Designing a minibinder against a CBS domain-containing protein

This site on a CBS domain-containing protein from Bacillota posed a mixed chemical problem. Its strands exposed aromatic and aliphatic side chains, while nearby helices and loops presented charges and backbone groups that would need polar partners once buried. All structures and binding outcomes described here were computational predictions, not measured results.

Target sequence: MQAQEFMVSKVKKVKEYDTVRSVIEKFIEFQISGLPVVNDRNEIVAFVSDGDILRYIGKHKDYFVDNFYYAFVVKGDNEEFEEREKRLLDLNVLEIAKRNVIKVSWDEEIEIIAAVLGKKQIKKVPVERNGVLVGIISRGDVIRNSFKSLL

Starting binder sequence: GPIVKQLVANYIELAKQLANMIIEDYDMPAEIVKDEVEEIIKQQAKKLEKKLEKVVKKGGSEEEMKKVMQDVLDELAPKIKRLIHDNSYNQ

Backbone model:
């Protein structure tokens, strides 16, 4: 069974020029935790998750570095939590999105897709054909299509 | 000159400390990002050298040179965090 046979083809996505505001609105509206980011040719350029949002707004620690001659503090946060939230909303999605996207080919076998999702502990994988976004596969999609005929 | 070379050498030592602290804080296996971290520090050290040469040429103070070192250290942190993010499996 190939990816094209069981993938979700109506894929929620954002454009590379969209803001994080658009991402958060889609997460809330569609109750989803991850979105592919595409260019105007619908090619996959990044992936943004709820983890990326949480990593941005969460508290960041200060770092202290020194030697015999110098000591510096590199501050983790220069703004309070609410200000970090407001700044995030106006950022371009590419500023927080993962650019090294794990994806599968449209003709990839379900057994290999299961290995990718399981070994890498990821929730969703975009499906591409020559770099173009054509679908998305969740862990649940693989389970349903692997076991449906055996249950 | 020799003062700029000394400041760049100290920066590289401190930049390596900073990068290692961030990598450990985010639980990234250092080997995954080792080569890219080294390249980022190298580029930041070149940027620092150019900025310090300008400060020395116009007769700038030690305090001004330390502020430039602080600024380039501050720029390093988000570059390392971005590299860690791009090498994570969070998807």
């Amino acid at each position: 069974m190939q990816a094209q046979e069981f993938m979700v083809s109506k894929v929620k996505k954002v454009k590379e020029y969209d803001t994080v505001r658009s991402v958060i609105e889609k997460f809330i509206e569609f109750q989803i935790s991850g979105l592919p980011v595409v260019n105007d040719r619908n090619e996959i350029v990044a992936f943004v998750s709820d983890g990326d949002i949480l990593r941005y707004i969460g508290k960041h620690k200060d770092y202290f570095v020194d030697n015999f001659y110098y000591a510096f503090v590199v501050k983790g946060d220069n703004e309070e939590f609410e200000e970090r939230e407001k700044r995030l909303l106006d950022l371009n999605v590419l500023e927080i999105a993962k650019r090294n996207v794990i994806k599968v080919s449209w003709d990839e076998e379900i057994e290999i897709i299961a290995a990718v999702l399981g070994k890498k502990q990821i929730k969703k994988v975009p499906v591409e054909r020559n770099g173009v976004l054509v679908g998305i596969i969740s862990r649940g999609d693989v389970i349903r299509n692997s076991f449906k005929s055996l249950l | 000159g020799p003062i700029v070379k000394q400041l760049v050498a100290n920066y590289i030592e401190l930049a390596k400390q900073l990068a290692n602290m961030i990598i450990e804080d985010y639980d990234m296996p250092a080997e995954i990002v080792k080569d890219e971290v080294e390249e980022i520090i190298k580029q930041q050290a070149k940027k620092l050298e150019k900025k310090l040469e300008k400060v020395v040429k116009k007769g700038g103070s030690e305090e001004e040179m330390k502020k430039v070192m602080q600024d380039v250290l501050d720029e390093l942190a988000p570059k390392i965090k971005r590299l860690i993010h791009d090498n994570s499996y969070n998807q």

The 91-residue starting design was the first baseline. Its first and third helices covered target Tyr63, Val65, Phe72 and Val74, and its C-terminal loop reached target Ile102 and Ile122. A script chose the substitutions, which were carried forward only if they improved on the baseline.

Trial 1 made L18I, K81Y and H85Y, and ranked worse. Binder His85 had hydrogen-bonded to target Asp52 and the Ile96 backbone, whereas the larger tyrosine turned to target Arg55. Binder Ile18 traded target Tyr63 for Val65, and binder Tyr81 leaned on target His60. The lost polar contacts, including bonds to target Asn67, may have outweighed the new packing.

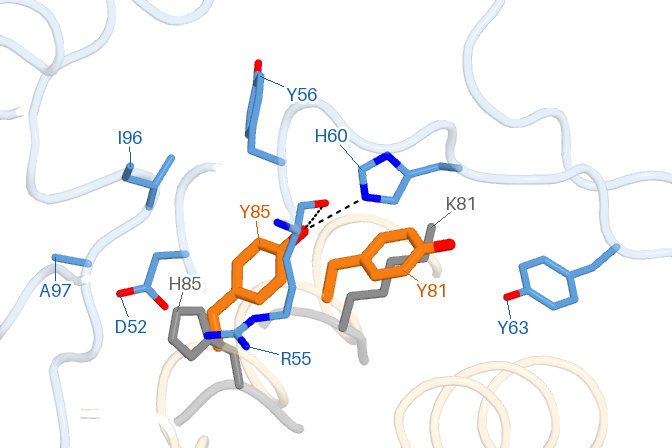
H85Y and K81Y near target Asp52, Arg55 and His60, with old side chains gray, new ones orange and target residues blue. These views use one predicted model apiece and draw its polar contacts as dashes; a bond that most other predictions lack is treated as absent in the text.

In trial 2, D25E, K66A and H85R left the ranking about the same. Binder Glu25 kept the aspartate's contacts with target Lys61 and Tyr63, while binder Ala66 largely withdrew from target Phe72. Binder Arg85 gave up target Asp52 but bonded to the backbone of target residues 95 to 97, possibly an even exchange.

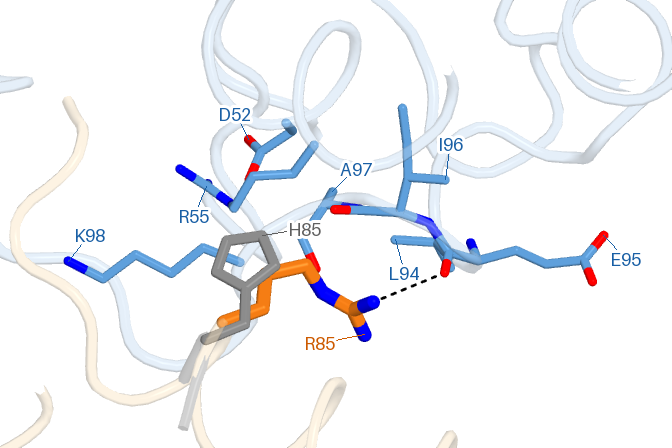
H85R beside target Asp52, Glu95, Ile96 and Ala97.

Trial 3 combined N10F, D25E and N90K, with no clear change in rank. Binder Phe10 exchanged a hydrogen bond to target Asn67 for packing against target Tyr69, and still met target Tyr70. Binder Glu25 again behaved like aspartate, and binder Lys90, like the asparagine before it, only grazed the surface.

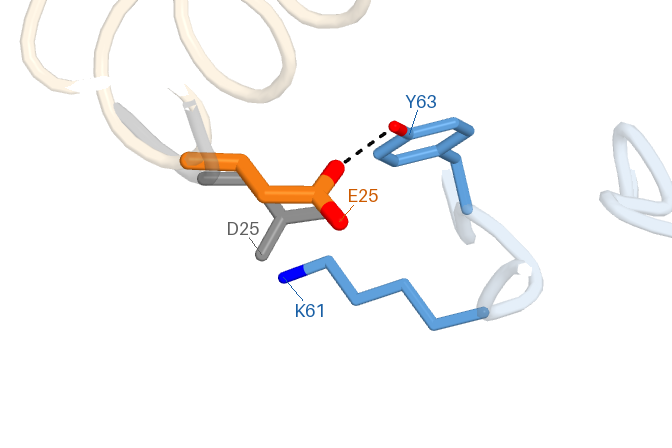
D25E beside target Lys61 and Tyr63.

E13Y, K66D and Q70L, in trial 4, made binding less likely by the model. Binder Tyr13 lost the hydrogen bond to target Asn67, and binder Asp66 fell away from target Phe72. Binder Leu70 still covered that ring, but its side chain could not replace glutamine's bond to the target Val73 backbone. Packing alone seemed a poor substitute for these bonds.

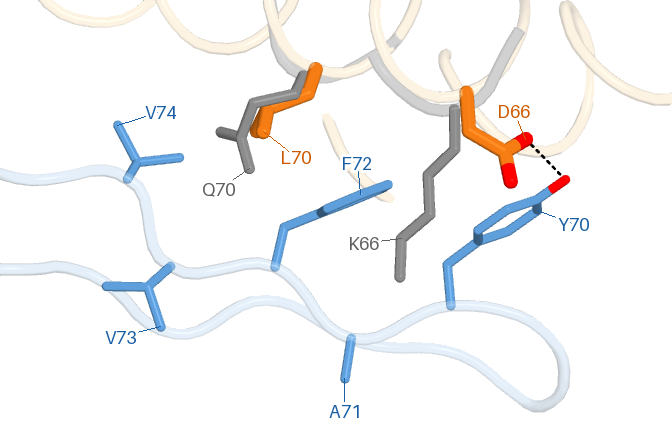
Q70L and K66D near target Tyr70, Phe72 and Val73.

Trial 5, with I22F, Q70D and Q91N, ranked worse. Binder Gln91 had rested against target Phe47, Ile102 and Ile122 while bonding to the nearby backbone, and asparagine, one methylene shorter, scarcely reached the site. Binder Asp70 swapped its bond to target Val73 for bonds to target Tyr70, and binder Phe22 stayed on target Tyr63. The loosened tail was a plausible cause, though not an isolated one.

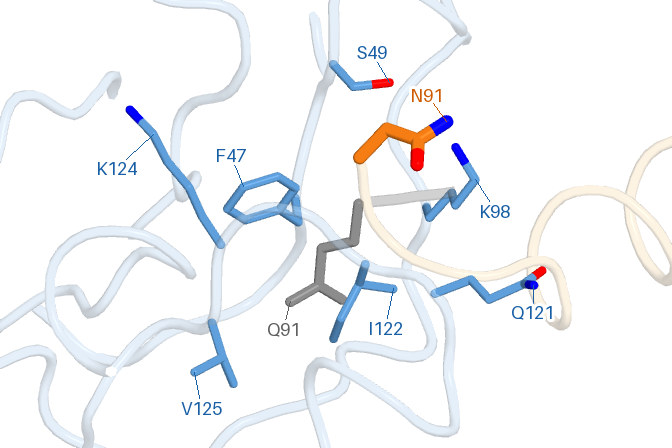
Q91N near target Phe47, Ile122 and Lys124.

Trial 6 introduced D25M and Y26R, and the design ranked far worse. Binder Asp25 had hydrogen-bonded to target Tyr63 beside Lys61, and binder Tyr26 had lain against target Arg55. The model could not place the variant reliably, so its contacts were unknown. Removing an acid and adding a positive charge may have suited this basic patch poorly.

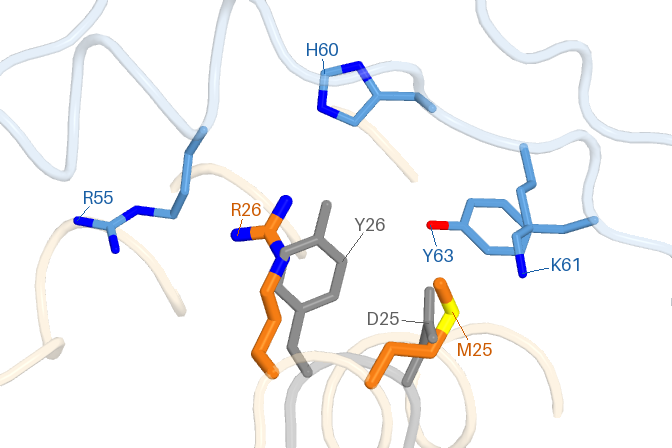
D25M and Y26R with target Arg55, Lys61 and Tyr63.

With L18A, I22V and R82Y, the design in trial 7 was far less likely to bind, by the model. Binder Ala18 lost leucine's packing on target Tyr63 and Val74, although binder Val22 still touched the tyrosine. Binder Arg82 had donated hydrogen bonds to the backbone of target Leu94, Glu95 and Ala97, and its replacement kept only the Ala97 bond. Both the thinner hydrophobic cover and the missing guanidinium group could have contributed.

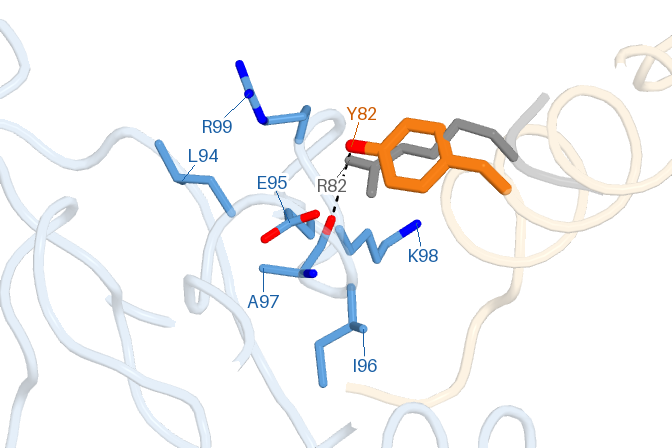
R82Y beside target Leu94, Glu95 and Ala97.

Trial 8 made E13Q and K66R and ranked about level with the baseline. Binder Gln13 still hydrogen-bonded to target Asn67, suggesting that this contact needed no charge. Binder Arg66 stayed on target Phe72 and added a bond to the target Ala71 backbone, without evident benefit.

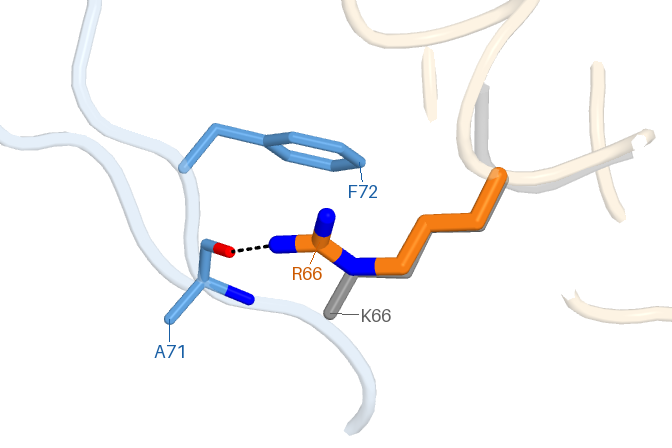
K66R beside target Ala71 and Phe72.

In trial 9, Q17W, A77E and Y89I ranked far worse. In the baseline, binder Gln17 had met target Val65 and the Asp66 backbone, binder Ala77 had brushed target Val74, and binder Tyr89 had touched target Ile102 and Lys120. No dependable arrangement emerged for the variant. A bulky ring or a charge beside the hydrophobic strands might have interfered, but the cause remained unresolved.

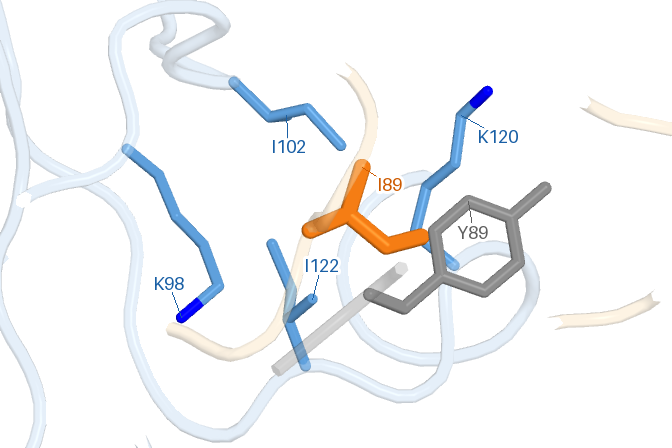
Y89I with target Ile102 and Lys120.

Trial 10 paired Y89N with N90D and ranked better. Binder Asn90 had been only loosely engaged, but aspartate formed a salt bridge with target Arg55. Binder Asn89 surrendered tyrosine's packing, and binder His85 shifted from target Asp52 and Ile96 toward Arg55. The charge pairing probably helped, although the two substitutions were not separated. Both entered the baseline.

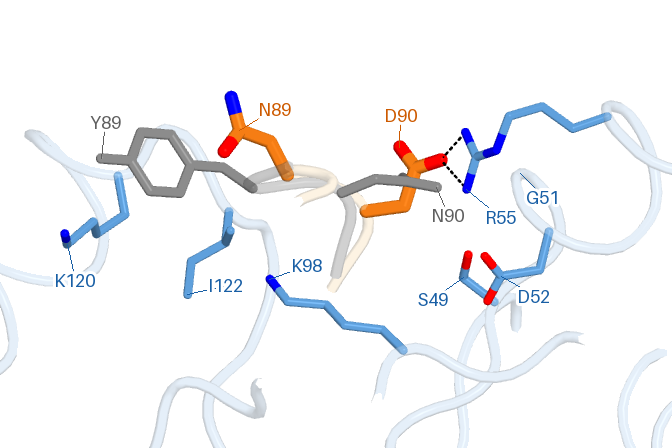
N90D and Y89N near target Arg55, Lys120 and Ile122.

I3L, M21L and A30P made little difference to the ranking in trial 11. Binder Met21 had spanned target Tyr63, Phe64 and Val65, whereas leucine reached only Tyr63, a loss that appeared tolerable in this combination. Binder positions 3 and 30 had no lasting target contact before or after.

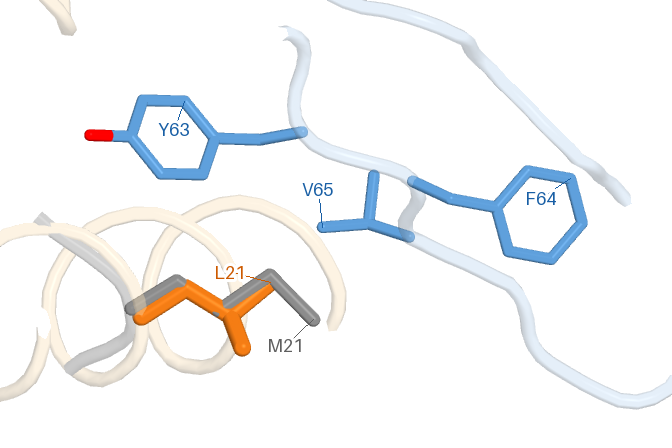
M21L beside target Tyr63, Phe64 and Val65.

Trial 12 tested Y26Q and L73V, and the model judged binding less likely. Binder Gln26 lost the contact with target Arg55, while binder Val73 still touched target Phe72, as leucine had. An aromatic ring offers arginine a broad surface to lie against, so its removal was a reasonable explanation, though the smaller valine may also have mattered.

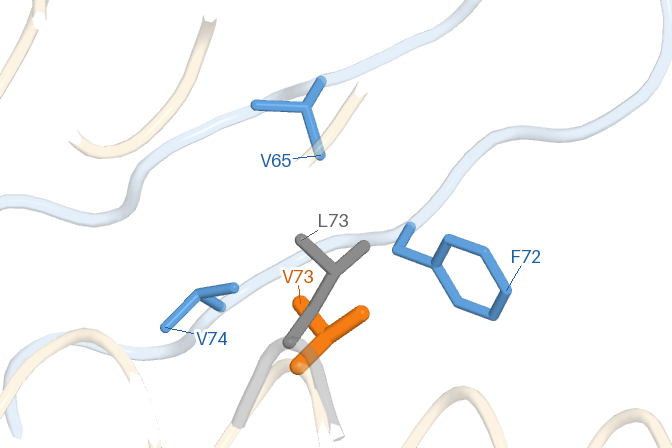
L73V near target Val65, Phe72 and Val74.

Trial 13, carrying S88Q and Q91E, ranked far worse. Binder residue 88 lost its backbone hydrogen bond to target Lys98. Binder Glu91 touched target Lys123 but lost glutamine's network of backbone bonds and sat close to target Asp50. A carboxylate cannot donate hydrogen bonds as an amide does, and repulsion between the acids probably added to the cost.

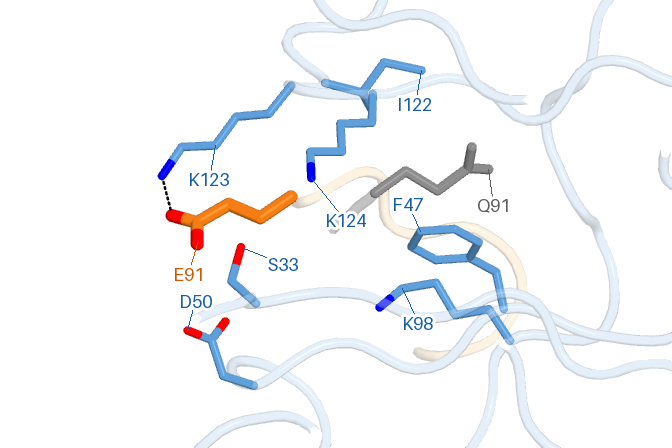
Q91E near target Asp50, Lys123 and Lys124.

In trial 14, A30P, L83V and H85N made binding more likely by the model. Binder His85 had been engaging only target Arg55, whereas asparagine hydrogen-bonded to target Asp52, Arg55 and the Ile96 backbone. A compact amide, both donor and acceptor, seemed well matched to these mixed partners. Binder Pro30 and Val83 did not consistently touch the target, but indirect effects could not be excluded. All three joined the baseline.

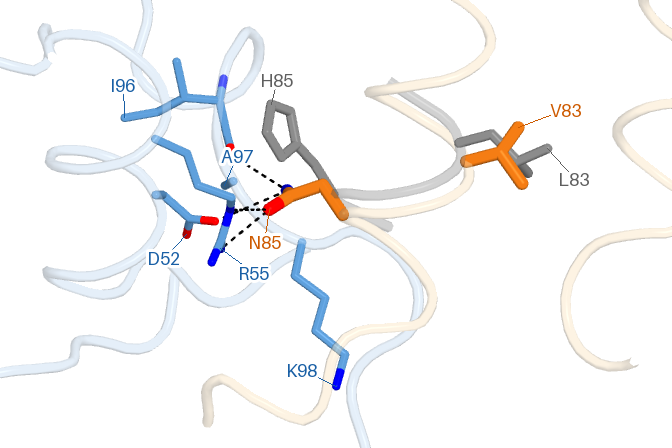
H85N and L83V with target Asp52, Arg55 and Ile96.

Trial 15 made L7V, L18S and D25E, and ranked far worse. Binder Leu18 had covered target Tyr63, Val65 and Val74, which the small, polar serine largely abandoned, and binder Val7 pulled back from target Tyr70. Binder Glu25 lost packing but kept its bond to target Tyr63. Since D25E had been tolerated in earlier combinations, the missing leucines were the likelier cause.

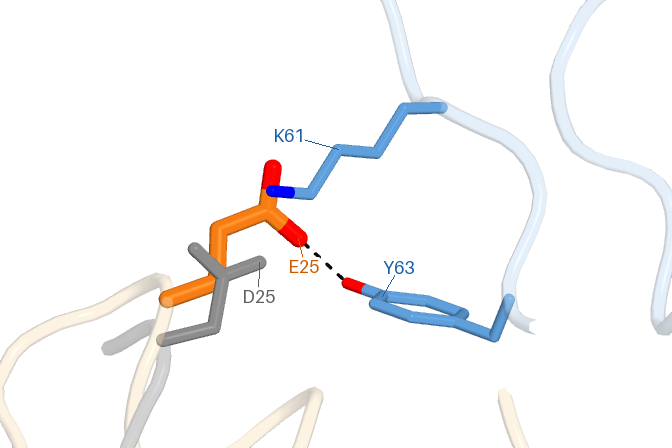
D25E with target Lys61 and Tyr63.

A77G, N85S and D86S ranked worse in trial 16. Binder Ser85 kept the bond to target Arg55 but lost those to target Asp52 and Ile96. Binder Ser86 lost aspartate's salt bridge and backbone bond with target Arg99, and binder Gly77 no longer brushed target Val74. The sparser polar network probably hurt, and glycine may also have loosened the helix.

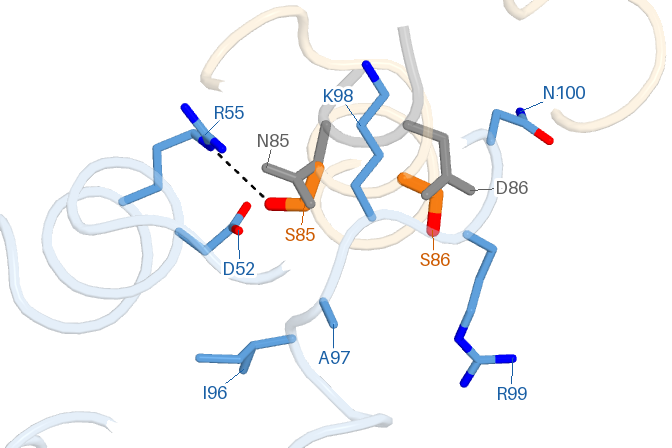
N85S and D86S near target Asp52, Arg55, Ile96 and Arg99.

The best design overall came from trial 14. It carried A30P, L83V, H85N, Y89N and N90D, ranked far better than the start, and had a confidently predicted interface.

Final binder sequence: GPIVKQLVANYIELAKQLANMIIEDYDMPPEIVKDEVEEIIKQQAKKLEKKLEKVVKKGGSEEEMKKVMQDVLDELAPKIKRVINDNSNDQ

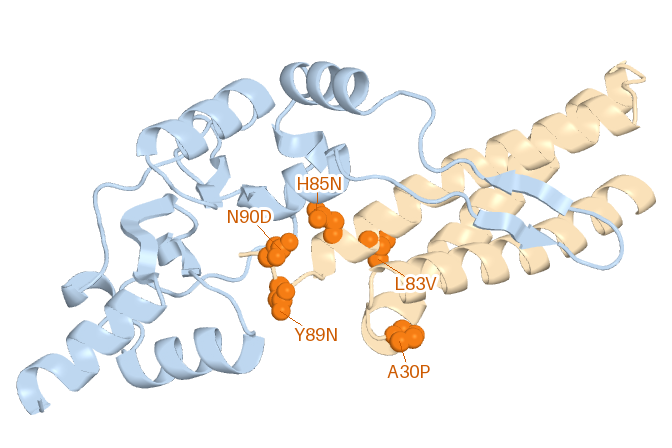
The final complex, with the target pale blue, the binder pale orange and side chains that differ from the start as orange spheres.

The predictions favored a binder with substantial hydrophobic side chains over the target strands. Binder Leu14, Leu18, Met21 and Leu73 supplied much of this cover, and both designs that shrank position 18 ranked far worse. Around it, hydrogen-bonding side chains were retained at binder positions 13, 17 and 70, along with an acid at 25 and an aromatic ring at 26, the latter against target Arg55.

In the polar region, the predictions favored binder Arg82 for bonding to the target backbone, a small amide at 85 between target Asp52 and Arg55, and acids at binder positions 86 and 90 facing target Arg99 and Arg55, respectively. Binder position 91 appeared to need both the reach and the neutral amide of glutamine. Because substitutions came in groups, these preferences remained inferences. They argued against thinning the hydrophobic cover, introducing like charges close together, and replacing side chains that bonded to the target backbone with ones that could not reach it or pair with it.